Client: A tyrosine sits among the leucines on the strands of my target site, part of an IrrE N-terminal-like domain-containing protein. How does my 65-residue minibinder meet it?

The target sequence: MNYESLLEEADSQGIIIKERPLLANDGRIRGTQILIRQDMPDCQKACVLAEELGHYHTTTGDILDQSEASNQKQERTARLWAYHKMITLERLVAAKEAGCRNRYEVAEHLNVTEEFLQEAIHCYQAKYGKGLQKDDYLILFEPFNIYKLV

The starting binder: SSLEAAKELVLGKLREPSRTYEQIVDLARRFLRGIADEPISEAEYEATRAAFVAELERRRREANQ

Co-folded model of the target and the binder:
Amino acid sequence: MNYESLLEEADSQGIIIKERPLLANDGRIRGTQILIRQDMPDCQKACVLAEELGHYHTTTGDILDQSEASNQKQERTARLWAYHKMITLERLVAAKEAGCRNRYEVAEHLNVTEEFLQEAIHCYQAKYGKGLQKDDYLILFEPFNIYKLV
Amino acid sequence: SSLEAAKELVLGKLREPSRTYEQIVDLARRFLRGIADEPISEAEYEATRAAFVAELERRRREANQ
Repeated sequence: MNYESLLEEADSQGIIIKERPLLANDGRIRGTQILIRQDMPDCQKACVLAEELGHYHTTTGDILDQSEASNQKQERTARLWAYHKMITLERLVAAKEAGCRNRYEVAEHLNVTEEFLQEAIHCYQAKYGKGLQKDDYLILFEPFNIYKLV
Repeated sequence: SSLEAAKELVLGKLREPSRTYEQIVDLARRFLRGIADEPISEAEYEATRAAFVAELERRRREANQ
């Protein structure tokens, strides 16, 4: 999954993506229109677009509840959607199979920023605990590592 | 460490009653083969192997009761 693939997927869903010289934020969503700040590397654009798509796909909260707790829940839900979109367990295994040796190489292989990967790993640790087995691999989330069962 | 976390995950699986002795021997062997090429010390490798052998012996004794 990379920025171009996300753009194609969003377009197929009728979502309009425009790149703009945004000043305050890296991305913004209004209805079916998403604006992305134009002067970012593609991996950063992919992460921002995934988060805005998360808001598009997961905005189902009570419109009468404008509390800080409700807003934080919606933001967390959108980010979780983005993490699962960009960083699947299958793609983590594929990165290990490709020879990635550290978090930087994994992030590069997945076309995401290292910060986005680290945030996703923290969410996966909260969801799955210390680690899990996926096929012939053990995935550990704190510290992050992947071991092959040979 | 990530090795310690992985070791504890595998030990948990070696203790699962639904797994046969043959299954847990296979899992322990496959993990040890997997980490043999990792940048870990001989002491770390042997400590991991010893922990697995002890658990496999415990399961074998329980199966014979």

Consultant: That tyrosine is target Y147. Binder S2 and L3 hydrogen-bond to it, while A6, F31, I35 and E38 lie against it. Nearby, target L138, L140, L149 and V150 offer more nonpolar surface to the binder's first two helices. All the structures are computed, and each mutation's effect is inferred from those predictions rather than measured.

Client: With the starting design as the baseline, the first trial is R61->E, in the binder's third helix. What happens?

Consultant: Predicted binding is essentially unchanged. Neither the arginine nor the glutamate makes lasting contact with the target, which probably explains why reversing the charge matters so little. The baseline keeps R61.

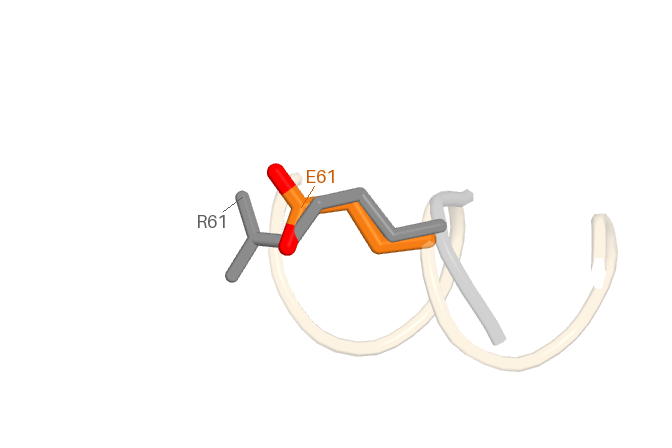
R61->E, with the old side chain gray and the new one orange; target residues, blue in close-ups, are too distant to appear here. These views use one predicted model apiece and draw its polar contacts as dashes; the text goes by what most predictions agree on, which may be fewer bonds.

Client: What about R30->A, in the second helix?

Consultant: It is predicted to impair binding severely. Binder R30 forms a salt bridge with target D136, hydrogen-bonds to the backbones of L149 and V150, and rests against both. Alanine has neither the charge nor the reach, a plausible reason why this variant cannot be placed reliably on the target.

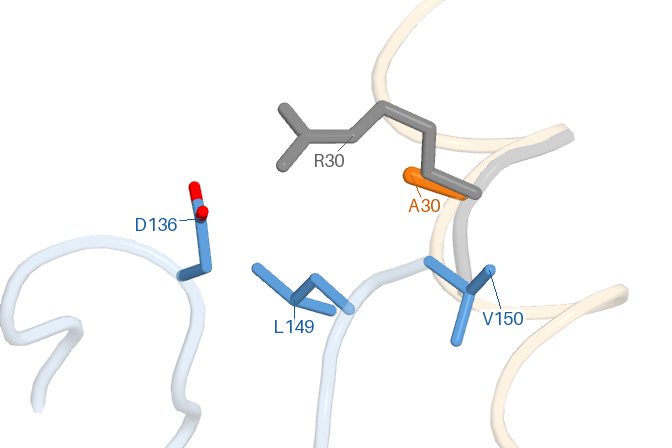
R30->A beside target D136, L149 and V150.

Client: And R30->K, which keeps the positive charge?

Consultant: Lysine is also predicted to impair binding, though less drastically. It still lies against target L149 and V150 and keeps the backbone-to-backbone bond with V150, but loses the D136 salt bridge and the bond to L149. Charge alone seems insufficient: arginine's broad guanidinium group can serve several partners at once. R30 stays.

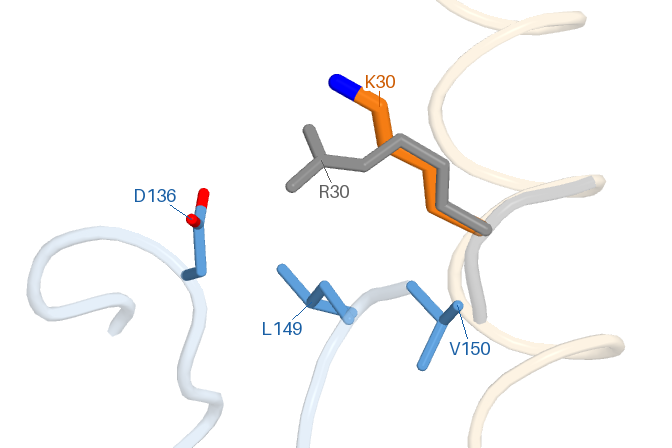
R30->K with target D136, L149 and V150.

Client: One turn along that helix, how does R33->I fare?

Consultant: The prediction is impaired binding, so it is set aside. Binder R33 leans on target V150 and hydrogen-bonds to its backbone. Isoleucine keeps only the nonpolar contact. The lost bond may contribute, as may isoleucine's branching close to the backbone, which is less comfortable in a helix.

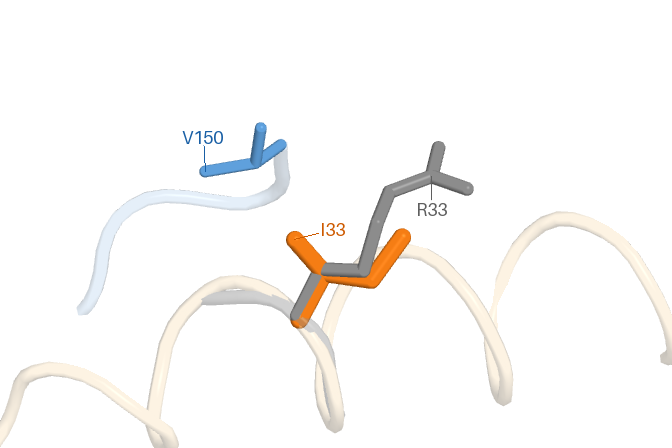
R33->I next to target V150.

Client: What does E38->N do, in the loop after the second helix?

Consultant: It leaves predicted binding about level. Binder E38 has a salt bridge to target K96 and sits against Y147. Asparagine gives up the bridge and only grazes the tyrosine, while binder S2 gains a backbone hydrogen bond to Y147. The bridge appears dispensable, or its loss is offset. The baseline stands.

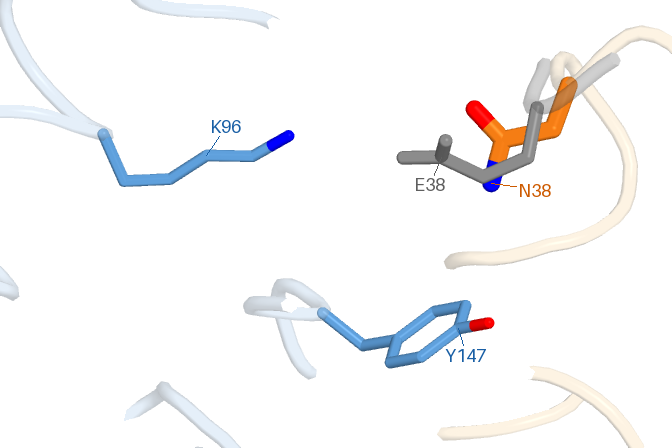
E38->N with target K96 and Y147.

Client: Moving to the first helix, what comes of A6->S?

Consultant: A large impairment of binding is predicted. Binder A6 nestles against target L140 and Y147, whereas the serine variant finds no dependable bound arrangement. The size change is small, so the likelier cause is a hydroxyl entering a nonpolar spot, where it sheds water without gaining a good partner.

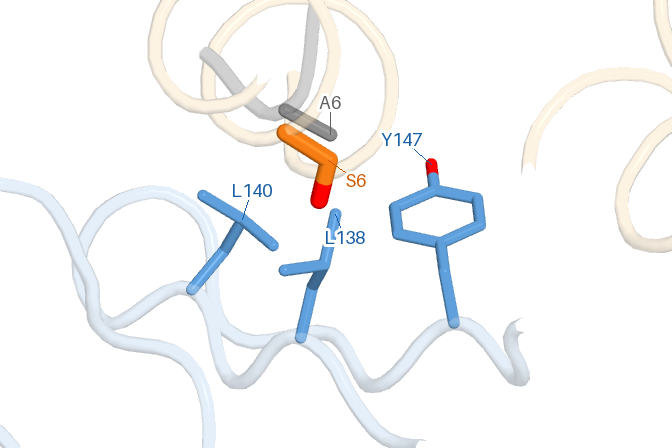
A6->S, laid onto the earlier design's pose, with target L138, L140 and Y147.

Client: And L9->E, a turn further on?

Consultant: This mutation is predicted to impair binding heavily. Binder L9 covers target G131 and L138; with glutamate, the binder's placement becomes uncertain. Glycine leaves room on a strand for a neighbour's hydrocarbon to lie close, and burying a carboxylate there is probably costly.

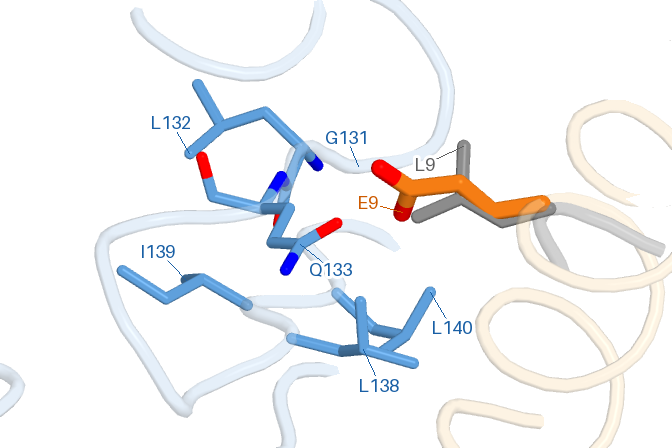
L9->E, superimposed on the earlier design's pose, with target residues including G131, L138 and L140.

Client: Back in the second helix, what about R33->L?

Consultant: It is predicted to improve binding, and becomes the baseline. Leucine keeps the contact with target V150 and loses arginine's hydrogen bond, so that bond is not essential. Isoleucine has the same contacts, which therefore cannot explain the opposite outcomes. Leucine's shape or its greater preference for helices may be the difference.

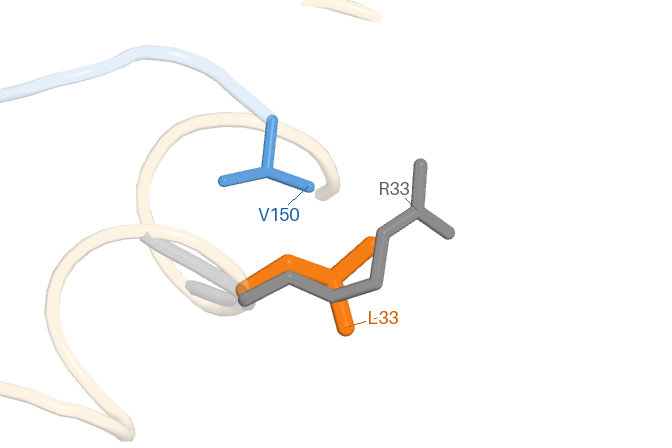
R33->L next to target V150.

Client: With L33 carried forward, how does S2->V do at the start of the first helix?

Consultant: No clear change in binding is predicted, and S2 remains. Serine hydrogen-bonds to target N145 and Y147 and touches P143; valine simply rests on N145. Binder L3 and R30 lose backbone bonds to target Y147 and V150, but binder L9 reaches target L140 and binder R19 bonds to target Q133. The gains and losses may cancel.

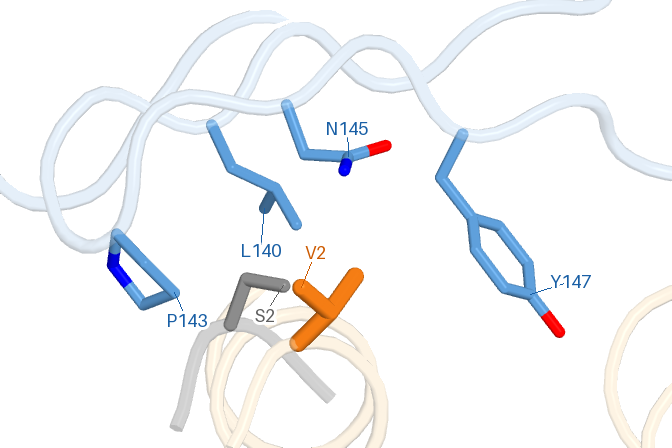
S2->V among target L140, P143, N145 and Y147.

Client: What happens with E38->Y in the loop?

Consultant: Binding is predicted to be strongly impaired. The new tyrosine still meets target Y147, and a hydrogen bond replaces the salt bridge to K96. These contacts do not explain the drop, since asparagine loses the same bridge harmlessly. The bulky ring may be hard to accommodate.

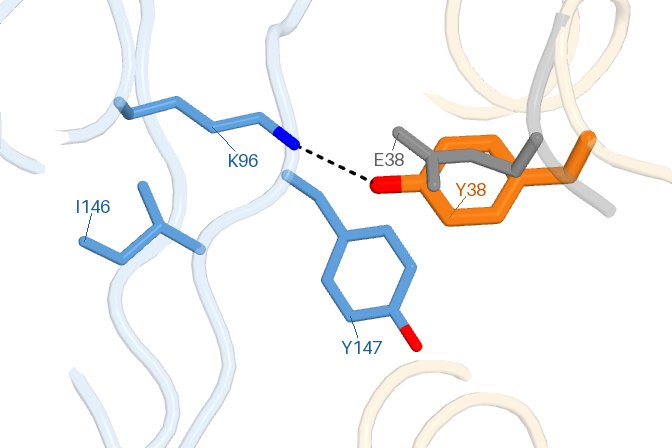
E38->Y with target K96, I146 and Y147.

Client: And K13->L, in the first helix?

Consultant: The prediction is improved binding, making K13->L/R33->L the baseline. Lysine and leucine both only brush target L138. Elsewhere, binder A5 takes over from A6 against target L140, binder R19 gains a hydrogen bond to target Q133, and binder S2 sits less snugly against target P143 and N145. A nonpolar side chain may let the helix settle differently, though the direct contact reveals little.

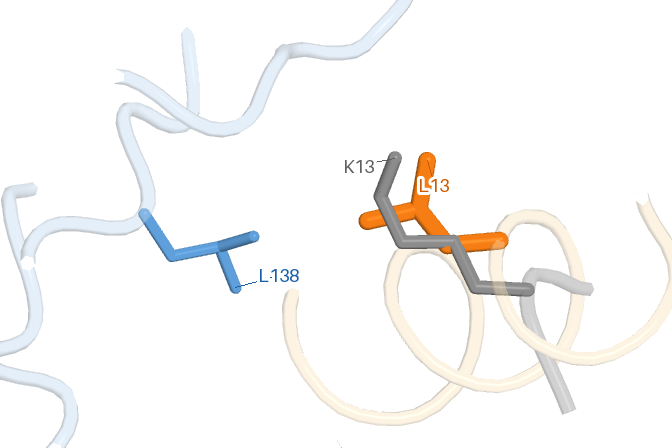
K13->L near target L138.

Client: What about S1->N, at the binder's amino terminus?

Consultant: Predicted binding holds steady. Either residue merely skims target P143, and exchanging small polar side chains at a presumably mobile end offers little. The mutation is not kept.

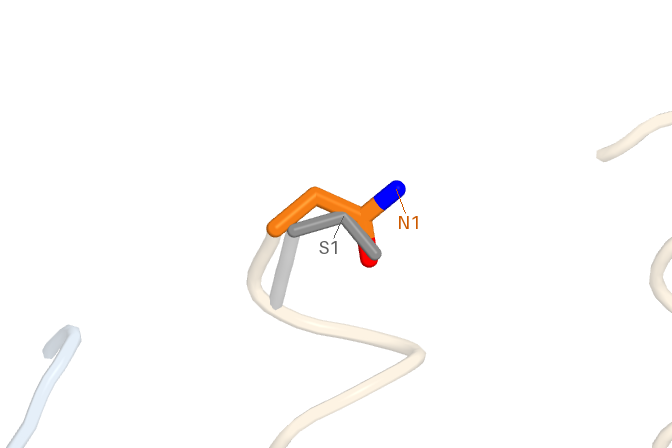
S1->N, with no target residue near enough to draw.

Client: How does A6->M fare in the first helix?

Consultant: It comes out roughly neutral for predicted binding, so A6 stays. In this baseline, alanine contacts only target Y147, while methionine also reaches L138, L140 and N145. However, binder S2 and L3 lose their hydrogen bonds to Y147, possibly cancelling the gain. Taken with serine, this suggests the position tolerates flexible nonpolar bulk better than polarity.

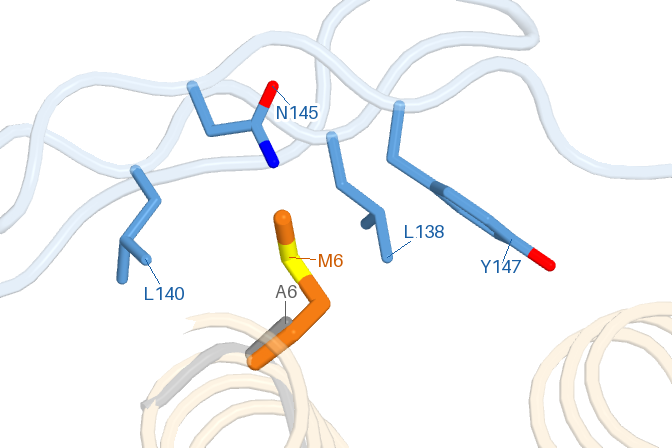
A6->M with target L138, L140, N145 and Y147.

Client: And V10->S, in the same helix?

Consultant: That is predicted to impair binding sharply. Binder V10 has only glancing contact with target L138, yet the serine variant has no reliable position on the target. So faint a contact hardly accounts for this. Valine may instead support the binder's own fold or keep the edge of the interface nonpolar.

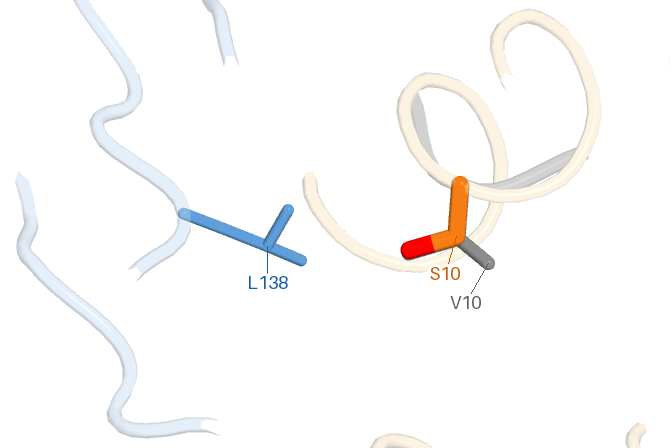
V10->S, laid onto the earlier design's pose, near target L138.

Client: What does R19->G do, in the loop between the first two helices?

Consultant: Here the prediction is greatly impaired binding. Glycine loses arginine's hydrogen bond to target Q133, and binder I35 comes away from target Y147. Earlier baselines manage without the Q133 bond, so glycine's flexibility may also matter, perhaps by loosening the arrangement of the helices.

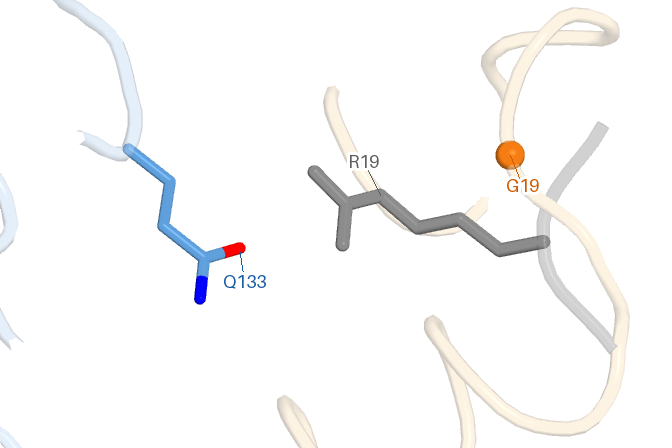
R19->G with target Q133.

Client: And A5->W, in the first helix?

Consultant: Tryptophan is predicted to impair binding by a wide margin. Binder A5 fits against target L140, and no trustworthy bound structure emerges after the mutation. The large, rigid ring probably lacks room where the helix approaches the strand.

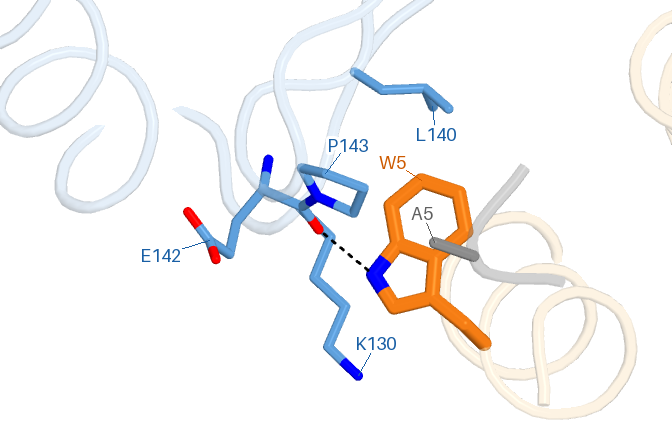
A5->W, superimposed on the earlier design's pose, with target K130, L140, E142 and P143.

Client: Which design is best overall?

Consultant: The one carrying K13->L/R33->L. Its predicted binding is far better than the starting design's, and its interface is modelled with confidence.

Its sequence: SSLEAAKELVLGLLREPSRTYEQIVDLARRFLLGIADEPISEAEYEATRAAFVAELERRRREANQ

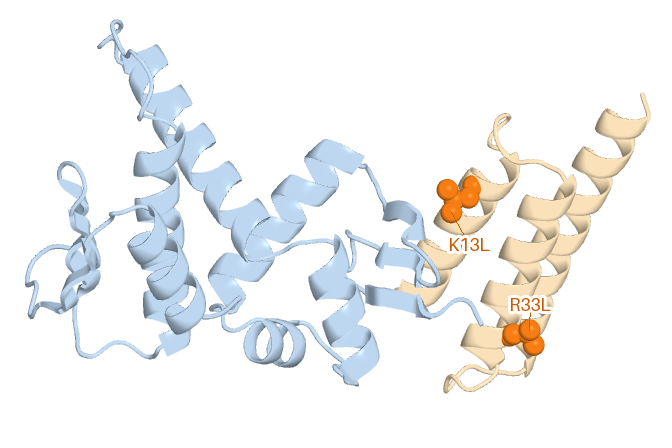
The final complex, with the target pale blue, the binder pale orange and the side chains from K13->L/R33->L as orange spheres.

Client: So what does this target want from a binder?

Consultant: The predictions favor a nonpolar face edged with specific polar contacts. Binder A5, A6, L9, L27, F31 and I35 cover target L138, L140, Y147 and L149, although L27, F31 and I35 are untested by mutation. Arginine is preferred at binder position 30, where it engages target D136 and the L149 backbone, and even lysine falls short. Binder R19 is worth keeping near target Q133. Binder S2 and L3 bond to target Y147, though those bonds seem exchangeable for other contacts.

On the binder, the predictions also favor leucine at 13 and 33, a small residue at 5, alanine or methionine at 6, and valine at 10. They argue against serine at 6 or 10, glutamate at 9, glycine at 19, isoleucine at 33, and large aromatic rings at 5 or 38.